Researcher: The surface this binder covers belongs to an antibiotic biosynthesis monooxygenase family protein from Pseudomonadota. It takes in the N-terminal helix, a later helical stretch and the loop that follows.

The target is: MDETSPVERQLAAEAAPAVLINLLTLDGADKARFPEAWTGDARFMRRQPGIIPTQLHRAIGESPTCLNHALWESTGTFRAAFTHPEFTARLSAYPSTAVASLHLFQQVAANGICAG

The starting design, a 73-residue minibinder, is: SINYEAMNEEDLEELKRLYRRYAAGAKRIKDAGLDKTPDGRREYNYLRMMKLITFLRIVDLKAVLAQKERERN

Predicted starting complex, target first:
């Protein structure tokens, strides 16, 4: 493995809880069907240990962008779901033109602003 | 979920081969500019995602195999 990307390092790290953000830019041909395709993936993910309910968002206006937001008990629980053979079978069956920008975050406390 | 406890060093070498194959495939599509067509984009996205997933499976399997080796002593 020649190079390790930032997301590869995040997914291999240990952190709890973990916030998943996935920003998806859609091909025009896929835009209308994206909520249905996402729903199938979301149903699988919803059954996995450690997930807290997900929310899909659509960009305001004509932007071809969607946002998937989910909280996981840990990077480990997300990694187990993400690498699950059922999920990879879905990737094979439903290939996508969407450009995904996936990143994991930890909540941060700031006094008087957010609890973290 | 994957049962890493049932896997061994031969399985690890197979995962490494798969990783290299996905990486090489994604690179070929990108280098040829084919990722700018809908069909090429679909294949590129799939190969990139499978590369990432296989990397993570390698990481997890290595940890399990290392733990098994420590427990044998």
């Amino acid at each position: 493995m020649d190079e390790t990307s930032p997301v590869e390092r995040q997914l291999a790290a240990e952190a709890a809880p973990a916030v998943l953000i996935n920003l998806l830019t859609l091909d025009g041909a896929d835009k209308a069907r994206f909520p249905e395709a996402w729903t199938g993936d979301a149903r699988f993910m919803r059954r996995q240990p450690g997930i807290i309910p997900t929310q899909l968002h659509r960009a305001i206006g004509e932007s071809p962008t969607c946002l998937n937001h989910a909280l996981w008990e840990s990077t480990g629980t997300f990694r187990a779901a993400f690498t699950h053979p059922e999920f990879t079978a879905r990737l094979s069956a439903y290939p996508s033109t969407a450009v995904a920008s996936l990143h994991l975050f930890q909540q941060v406390a700031a006094n008087g602003i957010c609890a973290g | 979920s994957i049962n890493y406890e049932a896997m061994n060093e031969e399985d690890l070498e197979e995962l490494k081969r798969l990783y290299r194959r996905y990486a090489a495939g994604a690179k070929r599509i990108k280098d040829a500019g084919l990722d700018k067509t809908p069909d090429g984009r679909r294949e590129y996205n799939y190969l990139r995602m499978m590369k990432l997933i296989t990397f993570l499976r390698i990481v997890d399997l290595k940890a399990v195999l290392a733990q098994k080796e420590r427990e044998r002593n």

How do they meet?

Modeller: The structures are computed rather than measured, so every effect on binding is a prediction. The binder's second helix does most of the work, lying across the target's Leu11, Phe82 and Leu91 and reaching its Pro95–Thr97 loop. Each variant changes the baseline, the best design so far, and replaces it only by doing better.

Researcher: How does R42N/F55M affect the favourability of binding?

Modeller: Predicted favourability drops steeply. The binder's Arg42 lies along the target's Pro95–Thr97 loop, and its Phe55 against the target's Met1 and Glu8. The variant has no reliable placement, and either change could be responsible.

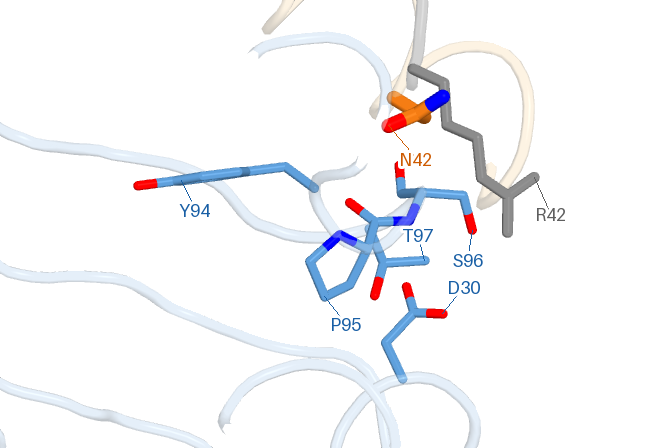
R42N near the target's Asp30 and Pro95–Thr97, with the old side chain gray, the new one orange and target residues blue. Here and below, any dashes link polar atoms that lie close in one sampled model; the text follows the consensus of the predictions, so the two can differ.

Researcher: Is R57G a stronger or a weaker candidate?

Modeller: Much weaker, by prediction. The binder's Arg57 rests on the target's Thr83 and hydrogen-bonds to its backbone and to Thr88. Glycine has no side chain for this and may loosen the helix, and the binding arrangement becomes uncertain.

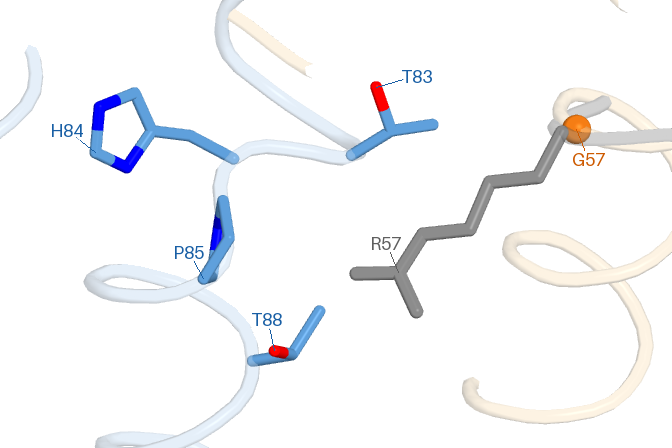
R57G beside the target's Thr83 and Thr88.

Researcher: Does K51H/L52R gain or lose affinity?

Modeller: It gains predicted affinity and becomes the baseline. The binder's Lys51 only grazes the target's Glu8, and histidine makes no lasting contact. Arg52 keeps leucine's packing on the target's Leu11 and Phe82, presumably through its hydrocarbon stem, but leaves Glu8. These contacts explain neither the gain nor which change provides it.

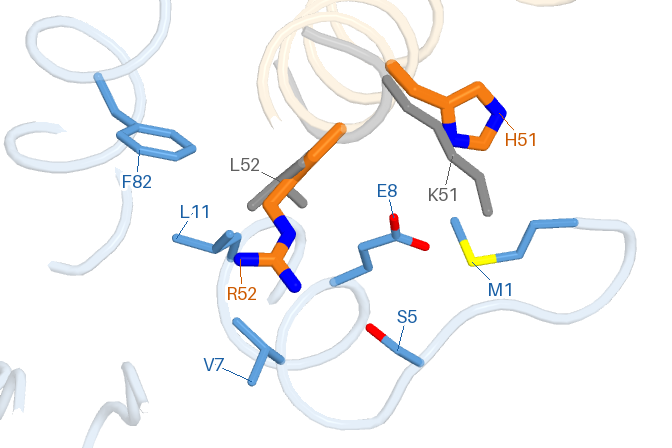
K51H/L52R with the target's Glu8, Leu11 and Phe82.

Researcher: Does R57Q make it bind better?

Modeller: No, modelled binding is far worse. Glutamine still touches the target's Thr83 but makes neither of arginine's hydrogen bonds. Polarity alone seems insufficient without arginine's reach and multiple donors.

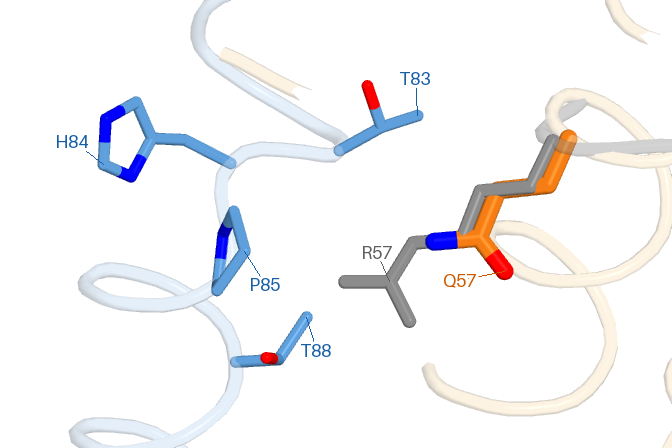
R57Q beside the target's Thr83 and Thr88.

Researcher: What does L56T do to favourability?

Modeller: It goes down in the prediction. The binder's Leu56 spans the target's Leu11, Ala12, Arg79, Phe82 and Thr83, while threonine reaches only Arg79 and Thr83. New packing elsewhere, including the binder's Ile53 on the target's Phe87, doesn't compensate. Threonine's polar, branched side chain may suit this helical position poorly.

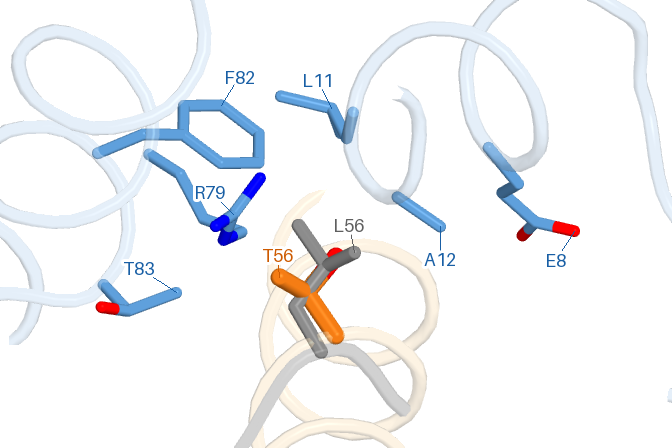
L56T among the target's Leu11, Arg79, Phe82 and Thr83.

Researcher: Would M50D be stronger or weaker?

Modeller: Far weaker, the model suggests, with no dependable fit to the target. The binder's Met50 packs against the target's Thr88. Aspartate is shorter and charged, and probably costly to shield from water there.

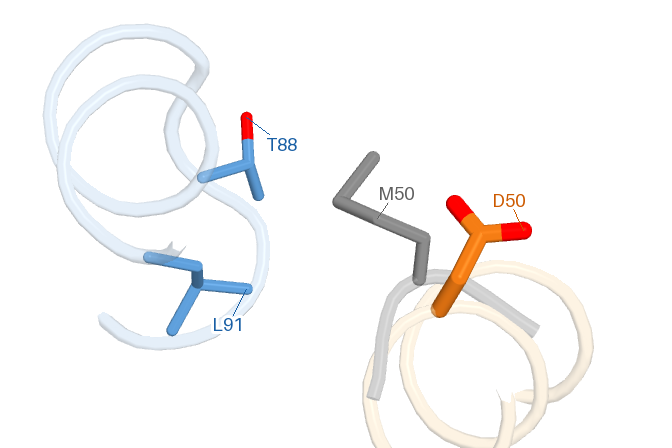
M50D near the target's Thr88 and Leu91.

Researcher: Is affinity lost or gained with M49I?

Modeller: Gained, as computed, so Ile49 joins the baseline. The binder's methionine touches the target's Phe82 and Leu91, and isoleucine only Leu91. Contacts don't account for the gain, though a stiffer hydrophobic side chain may give up less freedom on binding.

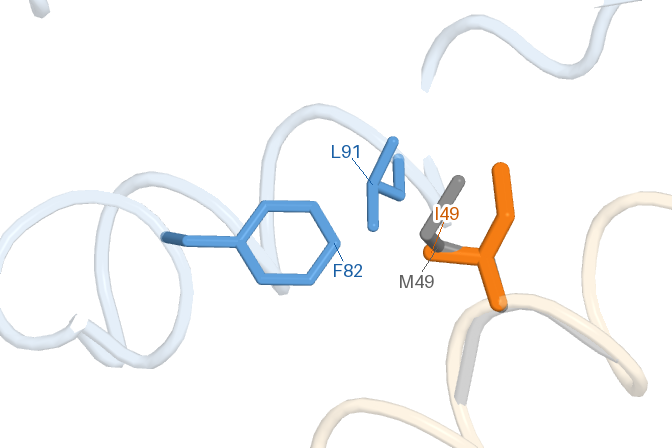
M49I with the target's Phe82 and Leu91.

Researcher: Does R42H improve binding?

Modeller: No, predicted binding falls sharply. In this baseline the binder's Arg42 lies along the target's loop and also forms a salt bridge with its Asp30, despite the nearby positive Arg33. Histidine keeps Ser96 and Thr97 but loses Pro95 and the bridge, probably because it is shorter and mostly uncharged.

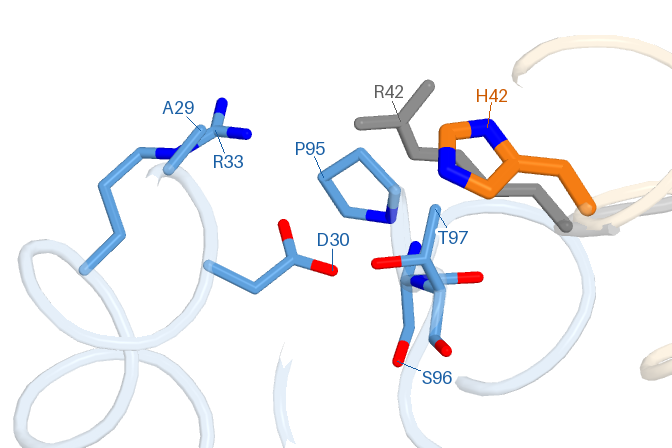
R42H with the target's Asp30, Arg33 and Pro95–Thr97.

Researcher: How does favourability respond to H51K/R52L?

Modeller: It is predicted to fall. This restores both starting residues while keeping Ile49. Neither residue at binder position 51 holds a contact. Leu52 trades arginine's contact with the target's Val7 for Glu8, retaining Leu11 and Phe82. The result agrees with the earlier swap but still doesn't separate the two positions.

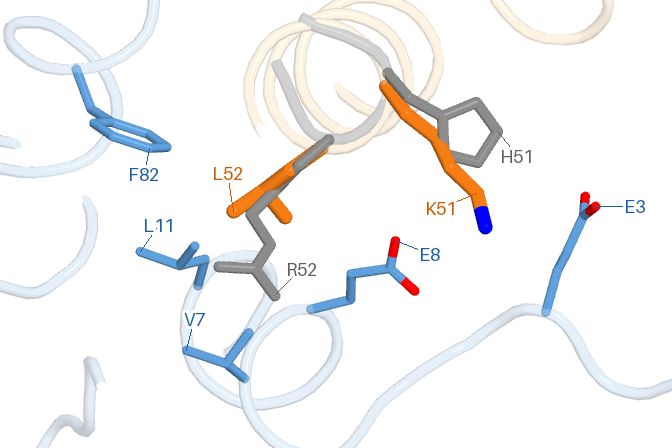
H51K/R52L near the target's Val7, Glu8, Leu11 and Phe82.

Researcher: Is R52W/R57L a stronger or a weaker prospect?

Modeller: Much weaker, on the modelling. The binder's Trp52 keeps arginine's contacts and adds packing and a hydrogen bond with the target's Glu8, but Leu57 forms no hydrogen bonds and only brushes the target's Thr83. Salt bridges to the target's Asp30 and Arg79 vanish too. The bulky ring may shift the helix, although neither change can be blamed alone.

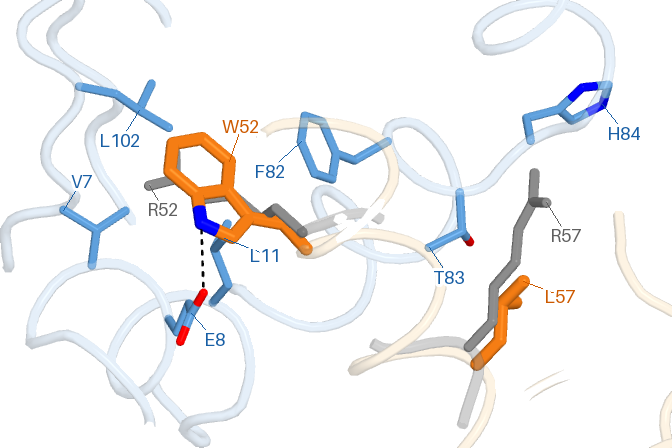
R52W/R57L with the target's Glu8, Leu11, Phe82 and Thr83.

Researcher: Does I53T lose or gain affinity?

Modeller: It loses a great deal of predicted affinity. The binder's Ile53 sits among the target's Phe82, Thr83 and Thr88, and threonine no longer reaches Thr83. Both side chains are branched, so the likely problems are smaller size and a hydroxyl pressed against a greasy surface.

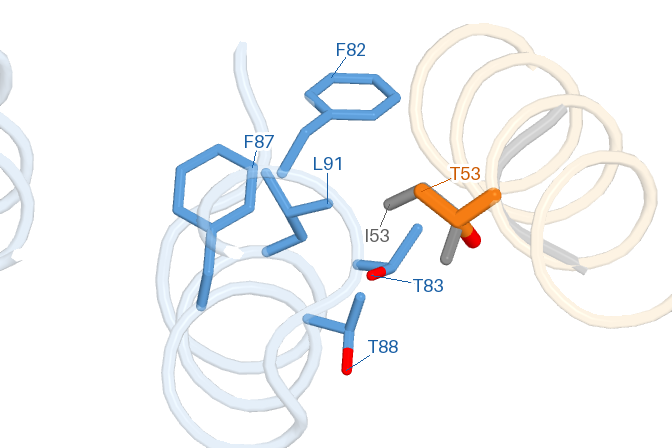
I53T among the target's Phe82, Thr83 and Thr88.

Researcher: Does A23S/R57K bind better?

Modeller: No, it is expected to bind worse. Position 23, in the binder's first helix, makes no sustained target contact with either residue. Lys57 keeps the charge and the packing on the target's Thr83, but neither hydrogen bond. That is a plausible cause, although serine could also destabilise its own helix.

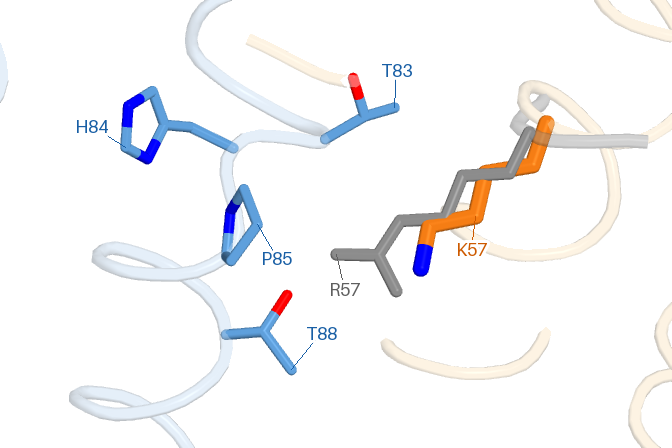
R57K beside the target's Thr83 and Thr88.

Researcher: How is favourability affected by L56M/R57L?

Modeller: It is about unchanged in the prediction, so the baseline stays. The binder's Met56 gives up the target's Ala12 and Phe82 and reaches Phe78, while Leu57 packs on Thr83 without hydrogen bonds. The binder's Tyr19 gains a hydrogen bond to the target's Glu8, and its Phe55 picks up Leu11 and Ala12. These may offset the losses, which include the Asp30 bridge.

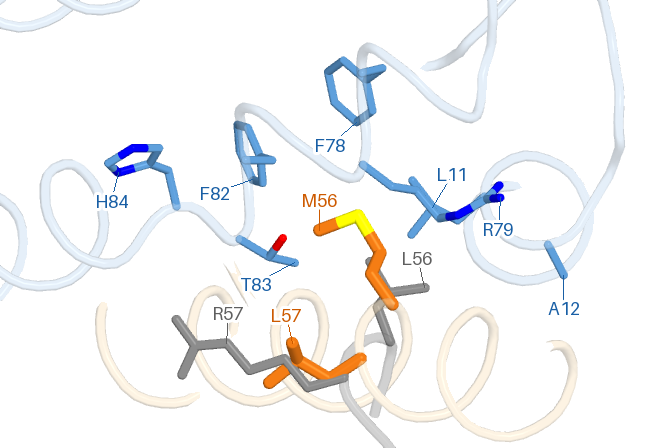
L56M/R57L with the target's Leu11, Phe78, Arg79 and Thr83.

Researcher: Would L56A be a stronger or a weaker candidate?

Modeller: Neither; it is modelled as roughly equivalent and isn't kept. Alanine retains only the target's Arg79 from leucine's contacts. The binder's Tyr19 bonds to the target's Glu8, while the links from Arg42 to Asp30 and Arg57 to Thr88 lapse. Leucine's bulk looks dispensable, so threonine's trouble probably lies in its shape or polarity.

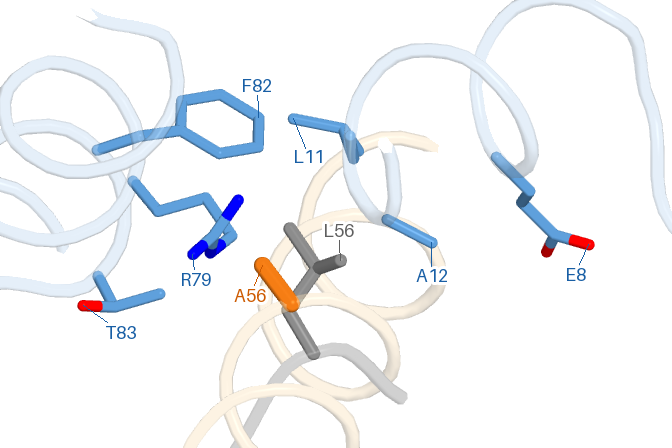
L56A near the target's Leu11, Arg79 and Phe82.

Researcher: Does affinity rise or fall with R42I/R57F?

Modeller: Computed affinity falls heavily, and no trustworthy complex emerges. Neither hydrophobic replacement can reproduce the binder arginines' polar links to the target's Asp30, Thr83 and Thr88, though their separate effects are unknown.

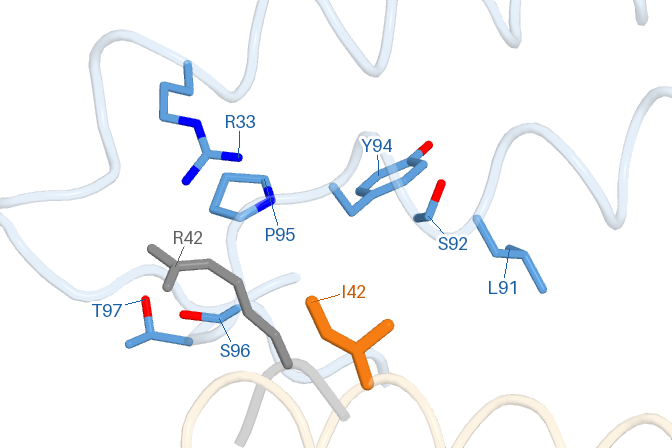
R42I beside the target's Arg33 and Pro95–Thr97.

Researcher: Does R52D help binding?

Modeller: No, the prediction is far worse. The binder's Arg52 covers the target's Val7, Leu11 and Phe82. Aspartate abandons all three and sits against the target's Glu8, so lost packing and repulsion between negative charges probably both contribute.

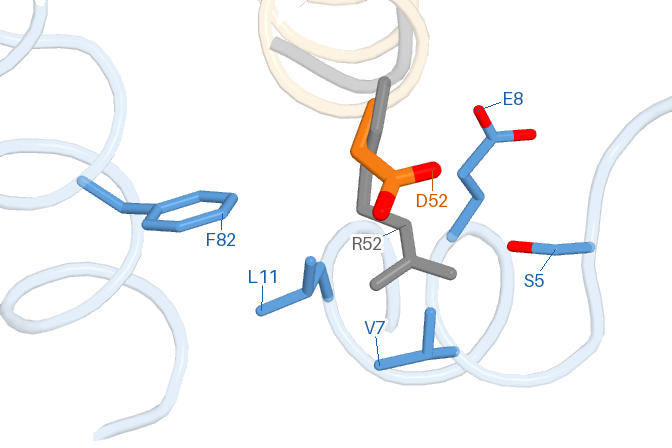
R52D with the target's Val7, Glu8, Leu11 and Phe82.

Researcher: What happens to favourability with R42T/R57W?

Modeller: It drops a long way in the model. The binder's Thr42 still lies on the target's loop and Trp57 on its Thr83, but the arginines' salt bridge and hydrogen bonds are gone, as is the binder's Asp60 bridge to the target's Arg79. Merely touching those residues appears insufficient.

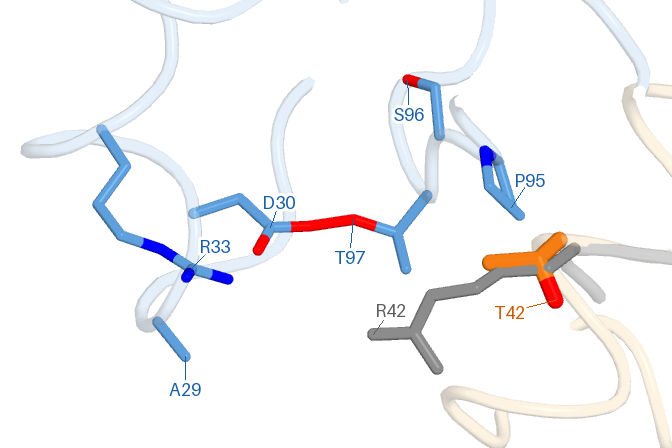
R42T with the target's Asp30 and Pro95–Thr97.

Researcher: Is R52L/L56G stronger or weaker?

Modeller: Stronger, by prediction, and it becomes the baseline. The binder's Leu52 keeps the target's Val7, Leu11 and Phe82 and adds Glu8, whereas Gly56 only skims the surface leucine covered. The binder's Tyr19 and Tyr46 gain hydrogen bonds to the target's Glu8 and Ser92, respectively. Removing bulk may let the helices settle differently, but the credit belongs to the pair.

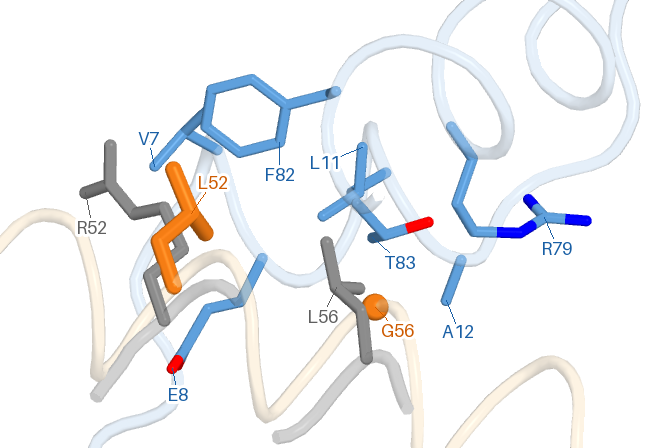
R52L/L56G with the target's Glu8, Leu11, Arg79 and Phe82.

Researcher: Does R42F/M50H gain or lose affinity?

Modeller: It loses much of its predicted affinity, and its position on the target is unresolved. The binder's Arg42 on the target's loop and Met50 on its Thr88 are both long and flexible. Rigid rings may fit poorly at either site.

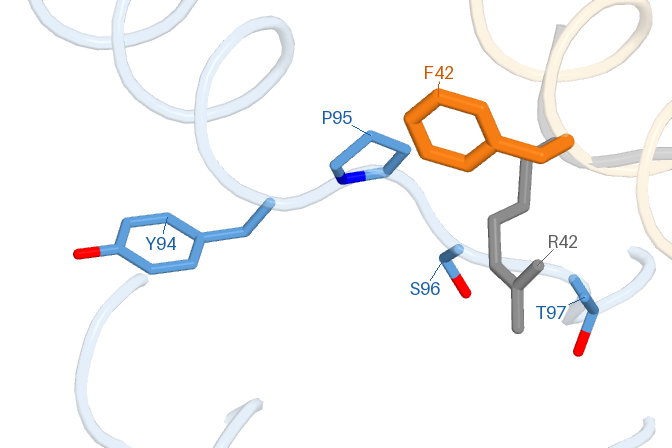
R42F near the target's Pro95–Thr97, with the variant laid onto the earlier design's pose.

Researcher: Which design is best overall?

Modeller: The R52L/L56G variant, which differs from the start by M49I/K51H/L56G, since position 52 returns to leucine. It is predicted to bind far better than the start, with a confidently modelled interface.

Its sequence is: SINYEAMNEEDLEELKRLYRRYAAGAKRIKDAGLDKTPDGRREYNYLRIMHLITFGRIVDLKAVLAQKERERN

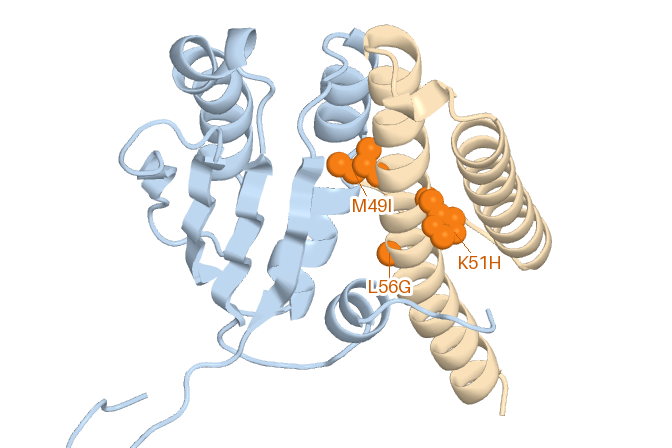
The whole final complex, target pale blue and binder pale orange, with side chains that differ from the start as orange spheres.

Researcher: What does this target want from a binder?

Modeller: The predictions favor a hydrophobic helix face, with Ile49, Met50, Leu52 and Ile53 covering the target's Leu11, Phe82, Thr88 and Leu91. Position 52 also accepts arginine. Position 56 can be small, with glycine favored alongside Leu52. His51 is retained, though its own contribution is unknown.

Around that core they favor Arg42 along the target's Pro95–Thr97 loop and Arg57 hydrogen-bonded to its Thr83 and Thr88. Every variant replacing Arg42 fares far worse, and losing Arg57 is tolerated only in L56M/R57L. The best model also bonds the binder's Tyr19 to Glu8, Asn45 to the loop backbone, Tyr46 to Ser92 and Asp60 to Arg79, although no variant changes those binder residues.

The predictions argue against aspartate at 50 or 52, threonine at 53 or 56, and shortening either flanking arginine.